Engineering a minibinder against an Aeromonas Hpt domain

The target is an Hpt (histidine phosphotransfer) domain-containing protein from Aeromonas, possibly just one domain of it. The site is mostly helical, with nonpolar side chains bordered by charged ones, and it faces helices 2 and 3 of a 91-residue minibinder. All structures and outcomes here come from computational prediction, not from an assay.

Target sequence: GISWLTLFGDEEVARSMAREYLEANRQDGEDMMLALARQDTQALVETAHRIKGAARMVGQQALATEAAQLEAAARLKQLDRLDELGQTVQALMDAIRGEMELWLDE

Starting binder sequence: MSEEERVEERAAEDVAKIDEFFEEAIRRVYRGELSIEEVARKLFRLVLSLLLESDEVEDEILARFPKYAAKLAAVYRELLEERERRGGGGQ

Folding the sequences together gives this model.
Amino acid sequence: GISWLTLFGDEEVARSMAREYLEANRQDGEDMMLALARQDTQALVETAHRIKGAARMVGQQALATEAAQLEAAARLKQLDRLDELGQTVQALMDAIRGEMELWLDE
Amino acid sequence: MSEEERVEERAAEDVAKIDEFFEEAIRRVYRGELSIEEVARKLFRLVLSLLLESDEVEDEILARFPKYAAKLAAVYRELLEERERRGGGGQ
């Protein structure tokens, strides 16, 4: 939305950055769900770290915060927390993706 | 050297990597070898990769990213204005 235009100063540059973010968002979401299903905490640390970094680049503070919590829980091997944190991260990623896809269409 | 100074040196190294990429990418845009869209996507990927490599310099890299995006936007506006002059003048 507006934060994209403010960050980049040009609609076409912002659209190109958004498309790159959406590609990362989709791939990282798939990687996260696979890591959760396998209880692969090392893969989950790496994937949550990527989600956090990308979210910070596009100014999505809530997503960055939740991804950091998932990353920390995975590092500590707090297996009983991973599914709930993963569901929260996925929901935020889906909402952001939907908003950006609508913006990119018009 | 203090720890803060060591972090600043590491951040400067990463910023230099982005500067080197950006300067060459802009030259290639003016030569017609890259589009603005390609540069924007490559810039996003480079900055993200640097963020993932080092937590210590993350804040410095993030502070710099909007400046590169703004410079790219300025180049794009210049190219659009040049195209309009040529298209408006006819061939």

Every change is made in the binder. Each mutant is built from and compared with the parent sequence, meaning the best design so far.

1. E58R reverses the charge of binder Glu58, which forms a salt bridge from helix 3 to target Arg56. The change is predicted to weaken binding greatly and is discarded. Arg58 finds no stable partner, probably because an attraction to the target's arginine has become a repulsion.

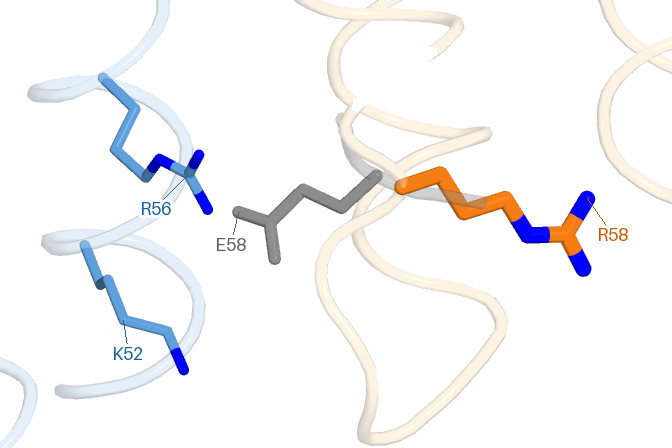
E58R near target Lys52 and Arg56, with the old side chain gray, the new one orange and target residues blue. These views use one predicted model apiece and draw its polar contacts as dashes; the discussion ignores those that don't recur across predictions.

2. E37D, R41S and F65N come together. Binder Glu37 lies near target Glu12 and Ser16, Arg41 pairs with target Glu20 and Glu23, and Phe65 rests against target Phe8, Met17 and Met57. The mutant ranks far lower. It cannot be placed reliably on the target, plausibly because it gives up both salt bridges and nonpolar packing.

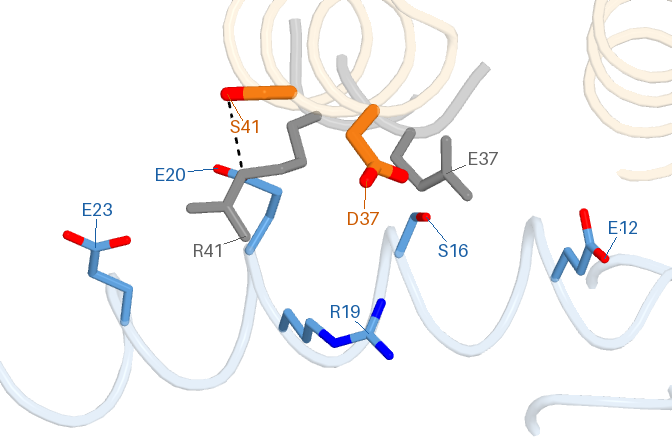
R41S and E37D with target Glu12, Ser16, Glu20 and Glu23.

3. E37L, L52Q and Y68K replace the glutamate near target Glu12, a leucine against target His49 and Arg50, and a tyrosine with no stable contact. This mutant outperforms in silico and becomes the parent sequence. Leu37 meets target Glu12 and Val13, Gln52 grazes target His49, and Lys68 stays unengaged. Relief of repulsion between the two glutamates is a likely contributor, although no change is tested alone.

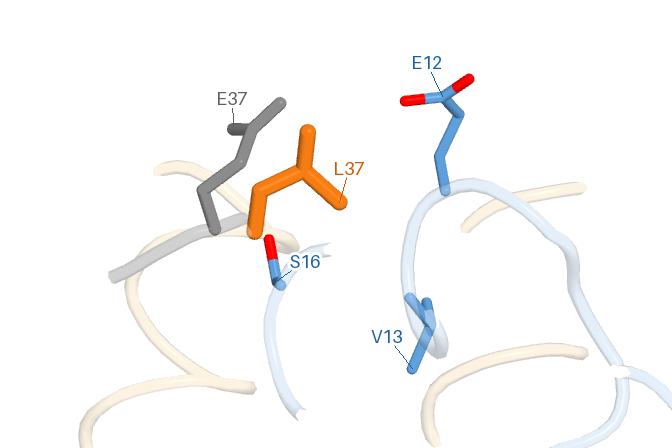
E37L beside target Glu12, Val13 and Ser16.

4. L37F, L48F and F65Y enlarge three binder residues: Leu37 on target Glu12 and Val13, Leu48 on target Ala54 and Met57, and Phe65 on target Phe8, Met17 and Met57. Predicted binding diminishes sharply. No dependable arrangement of the complex emerges, so crowding by the larger side chains is only a possible explanation.

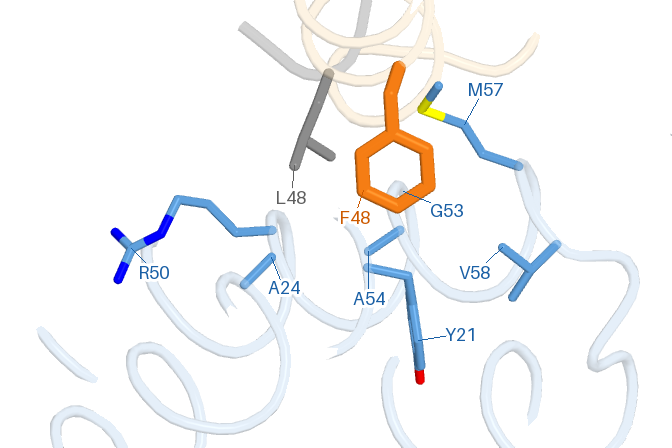
L48F laid onto the earlier design's pose, near target Gly53, Ala54 and Met57.

5. A40I puts a branched side chain in place of binder Ala40, which touches target Met17 from helix 2. The mutant ranks far below the parent sequence. Ile40 reaches target Val13 as well, but helix 3 loses contacts with target Gly9, Asp10 and Met17. The extra bulk probably props the surfaces apart, gaining a local contact at the expense of distant ones.

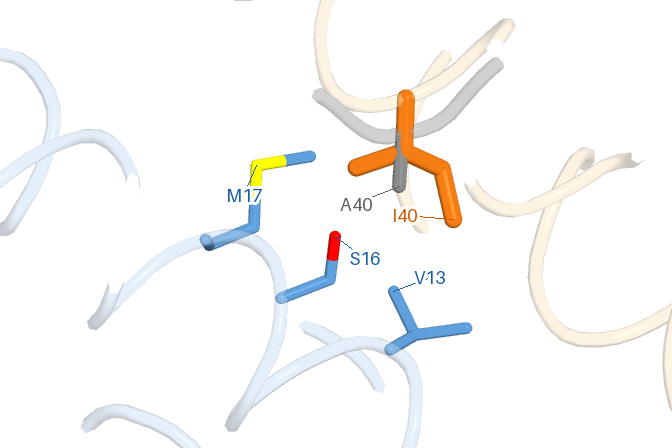
A40I with target Val13, Ser16 and Met17.

6. F44L removes the ring of binder Phe44, which extends from helix 2 among target Met17, Glu20, Tyr21, Met57 and Val58. This is predicted to weaken binding. Leu44 keeps all those neighbors except Val58, suggesting that it fills the largely nonpolar pocket less completely.

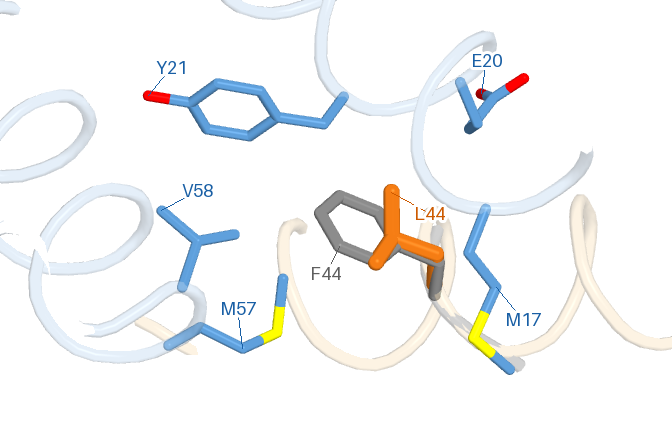
F44L among target Met17, Tyr21, Met57 and Val58.

7. D55A, F65Y and A70W alter a loop aspartate paired with target Lys52, the ring against target Phe8, Met17 and Met57, and an alanine grazing target Phe8. The combination underperforms in silico. Tyr65 keeps the ring's partners, and Trp70 lies on target Phe8 and Gly9. Losing the loop's charge or burying a hydroxyl may outweigh these contacts, even though binder Glu58 gains salt bridges.

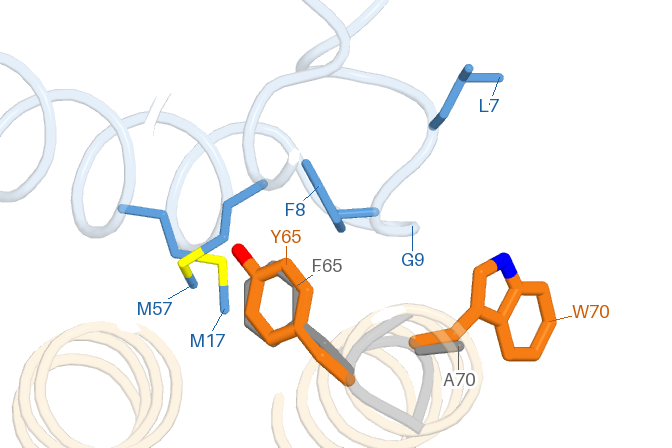
F65Y and A70W with target Phe8, Gly9, Met17 and Met57.

8. F44W enlarges the binder ring seated among target Met17, Glu20, Tyr21, Met57 and Val58. Binding is predicted to diminish greatly. Trp44 reaches target Trp4, while binder Ala69 loses target Met17 and binder Ala73 loses target Gly9 and Asp10. As with A40I, bulk on helix 2 appears to unseat helix 3.

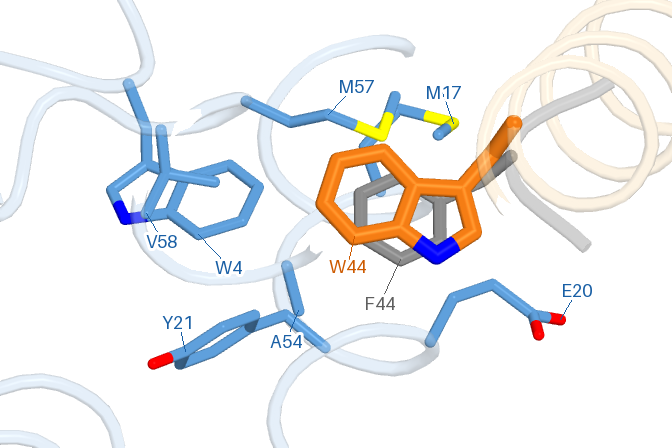
F44W among target Trp4, Met17, Tyr21 and Met57.

9. A40D, F65A and R77L affect the alanine on target Met17, the ring on target Phe8, Met17 and Met57, and an arginine bonded to target Asp10 and the Gly9 backbone. The mutant ranks much lower. Asp40 sits against target Val13 and Met17, Ala65 touches only target Trp4, and Leu77 has no lasting contact. A charge on nonpolar surface and the missing ring probably both hurt.

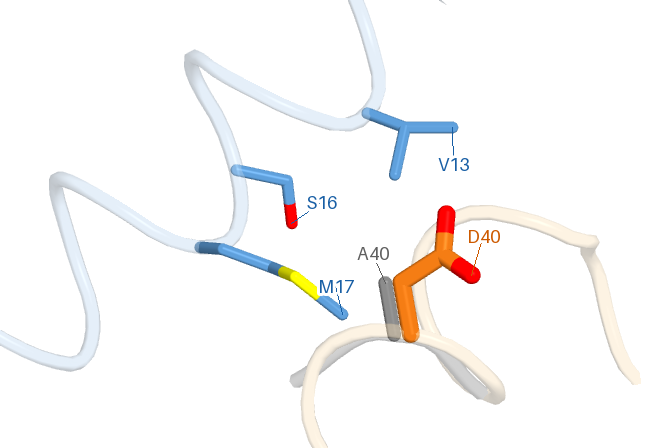
A40D near target Val13, Ser16 and Met17.

10. L37Q, R45H and A73P replace the leucine on target Glu12 and Val13, an arginine paired with target Glu20, and an alanine against target Gly9 and Asp10. Together they are predicted to weaken binding severely. Gln37 and His45 hydrogen-bond to target Glu12 and Glu20, respectively, and Pro73 shifts to target Phe8. Likely costs are the lost salt bridge and proline's disruption of helix 3.

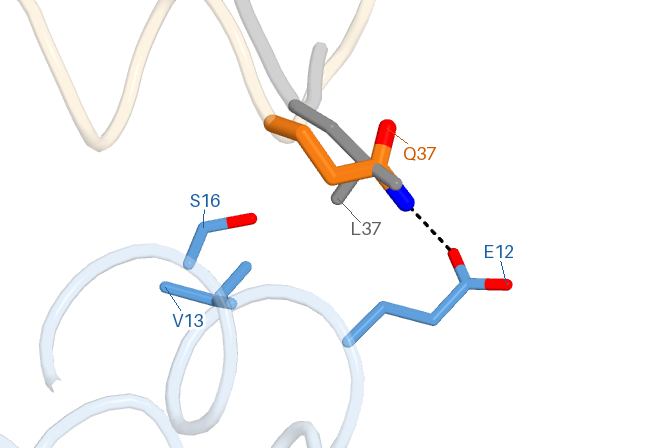
L37Q beside target Glu12, Val13 and Ser16.

11. L48K introduces a charge where binder Leu48 contacts target Ala54 and Met57. The ranking is essentially unchanged, and the parent sequence stays. Lys48 lies along target Ala24 and Ala54 and pairs with target Asp28, but also approaches target Arg50. The attraction and repulsion may roughly cancel.

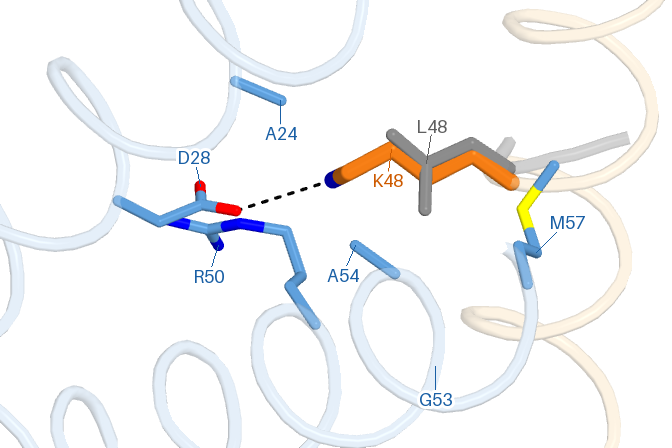
L48K with target Ala24, Asp28, Arg50 and Ala54.

12. A69S adds a hydroxyl to binder Ala69, which faces target Phe8 and Met17 from helix 3. Predicted binding is about the same, so the change is not kept. Ser69 hydrogen-bonds to the backbone of target Phe8 but leaves target Met17, apparently an even trade.

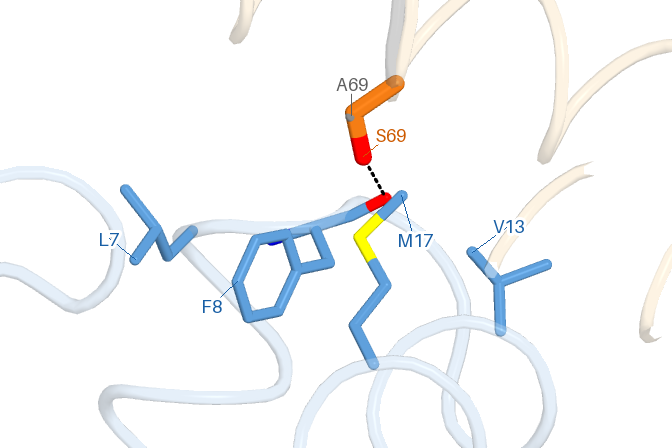
A69S near target Phe8 and Met17.

13. P66F replaces binder Pro66, a helix 3 residue with no stable target contact. The change is predicted to boost binding and joins the parent sequence. Phe66 settles against target Leu7, Phe8 and Met57, while binder Gln52 gains hydrogen bonds to the backbone of target Glu46 and Arg50. The benefit may come from covering nonpolar surface, from removing a proline from the helix, or from both.

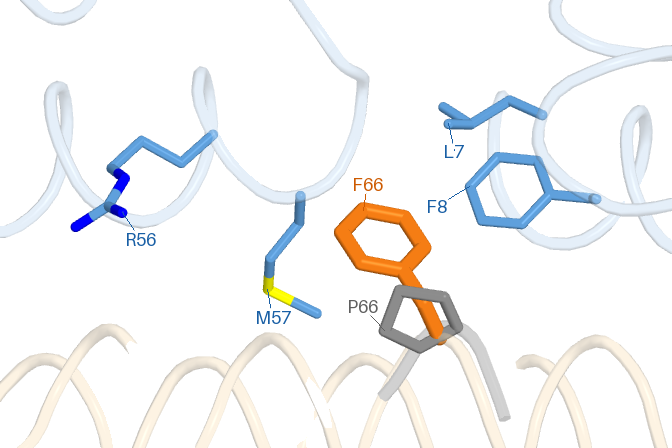
P66F with target Leu7, Phe8 and Met57.

14. F44Y, F66K and A70L alter the pocket ring that reaches target Val58, the ring on target Leu7, Phe8 and Met57, and the alanine grazing target Phe8. This mutant underperforms badly in silico. Tyr44 loses target Val58, Lys66 retains only target Leu7, and Leu70 meets target Phe8. The new polar groups probably suit these nonpolar surroundings poorly.

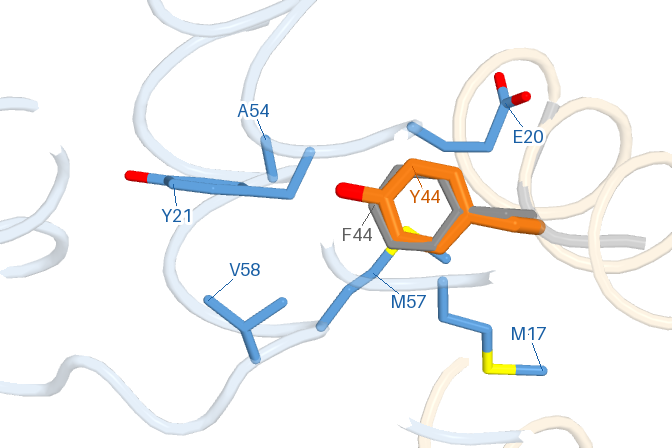
F44Y among target Met17, Tyr21, Met57 and Val58.

15. A40F, F65W and R77F place large rings at binder Ala40 (on target Met17), Phe65 (on target Phe8, Met17 and Met57) and Arg77 (now just brushing target Gly9). The mutant ranks lower. Phe40 adds target Phe8 and Val13, Trp65 hydrogen-bonds to the target Met57 backbone, and Phe77 is unengaged. However, binder Phe44 loses target Val58 and binder Phe66 loses target Phe8, suggesting that the added bulk displaces existing packing.

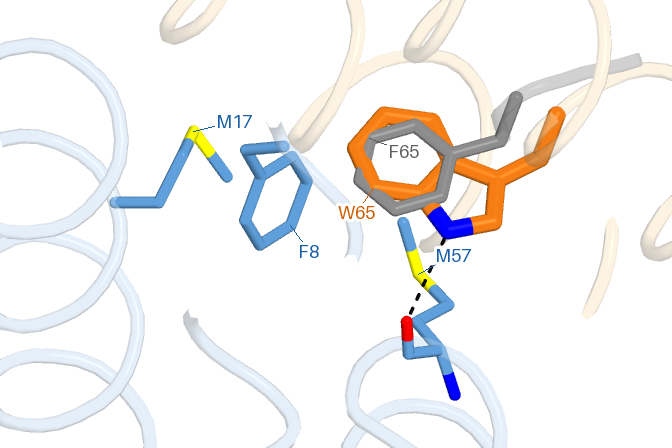
F65W against target Phe8, Met17 and Met57.

16. F66W, A69P and L72R all lie in helix 3, where Phe66 covers target Leu7, Phe8 and Met57, Ala69 touches target Phe8, and Leu72 skims target Val13. Predicted binding weakens greatly. Neither Trp66 nor Pro69 holds target Phe8, Arg72 has no stable partner, and binder Gln52 loses its hydrogen bonds to the target backbone. Distortion of the helix by proline is one plausible cause.

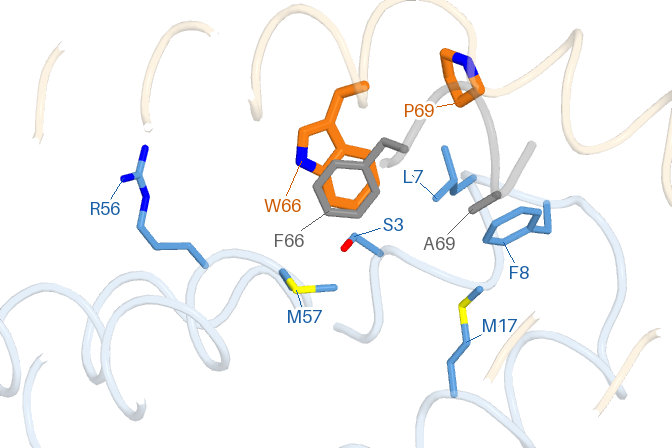
F66W and A69P near target Leu7, Phe8 and Met57.

17. L62F, A73R and R77W replace a leucine against target Arg56 and Met57, the alanine on target Gly9 and Asp10, and the arginine brushing target Gly9. The result ranks far lower. Phe62 adds target Gly53, Arg73 keeps only target Gly9, and Trp77 makes only glancing contact. Binder Phe66 loses target Phe8 and Met57, so larger side chains may again be shifting helix 3.

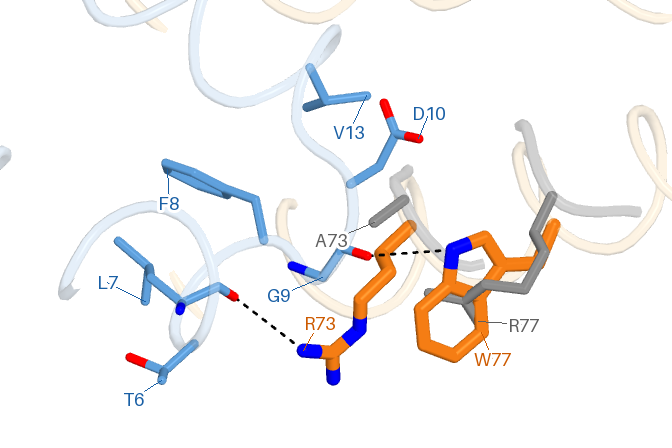
A73R and R77W beside target Phe8, Gly9 and Asp10.

18. R45K, V47A and F66I shrink the arginine paired with target Glu20, a valine on target Met57, and the ring on target Leu7, Phe8 and Met57. The set is predicted to diminish binding. Lys45 and Ala47 keep their partners, but Ile66 only grazes target Leu7. Looser packing may contribute, along with polar bonds lost by binder Gln52 and Glu58.

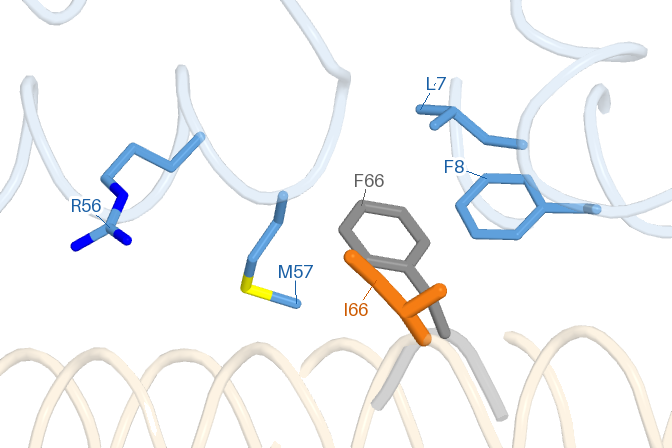
F66I with target Leu7, Phe8 and Met57.

19. L37Q, F66A and E84A replace the leucine on target Glu12, Val13 and Ser16, the ring on target Leu7, Phe8 and Met57, and a helix 3 glutamate without stable contact. The mutant ranks about level with the parent sequence, which is retained. Gln37 hydrogen-bonds to target Glu12, neither alanine engages the target, and binder Leu72 gains target Val13. Either these gains offset the missing ring, or much of the benefit of P66F comes from removing proline.

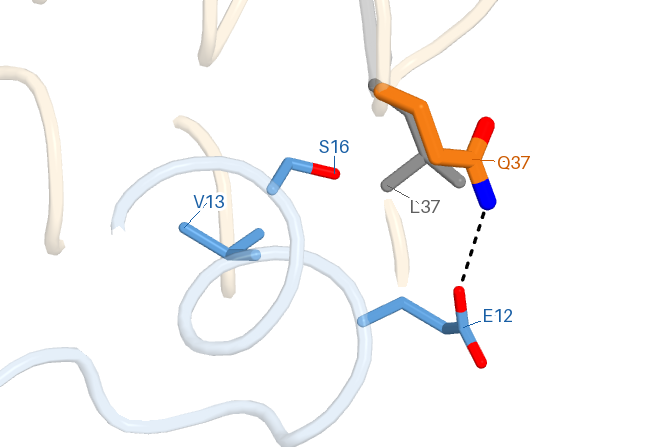
L37Q with target Glu12, Val13 and Ser16.

The best design overall is mutant 13, carrying E37L, L52Q, P66F and Y68K. It ranks far higher than the starting design, and its interface is predicted with confidence.

Final binder sequence: MSEEERVEERAAEDVAKIDEFFEEAIRRVYRGELSILEVARKLFRLVLSLLQESDEVEDEILARFFKKAAKLAAVYRELLEERERRGGGGQ

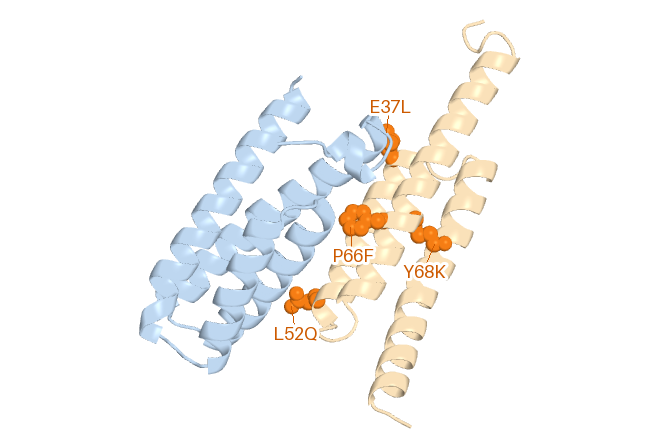
The final complex, with the target pale blue, the binder pale orange and side chains that differ from the start as orange spheres.

The predictions favor a closely fitted nonpolar core over target Phe8, Met17, Tyr21 and Met57. Binder position 44 prefers phenylalanine to both leucine and tryptophan, and position 40 prefers small alanine. Binder Val47, Leu48, Leu51, Leu62 and Phe65 surround target Met57, although position 48 tolerates lysine. Every mutant replacing Phe65 ranks lower, but each includes other changes. At binder position 66, phenylalanine outperforms proline, while alanine is tolerated in one combination.

Around that core, the predictions favor complementary charges: binder Glu58 and Asp59 facing target Arg56, binder Arg41 and Arg45 facing target Glu20, and probably an uncharged residue at binder position 37 beside target Glu12. They argue against a positive charge at binder position 58 and extra bulk at 40 or 44. Combined changes also suggest avoiding prolines in helix 3 and polar groups at binder positions 40, 44 and 65.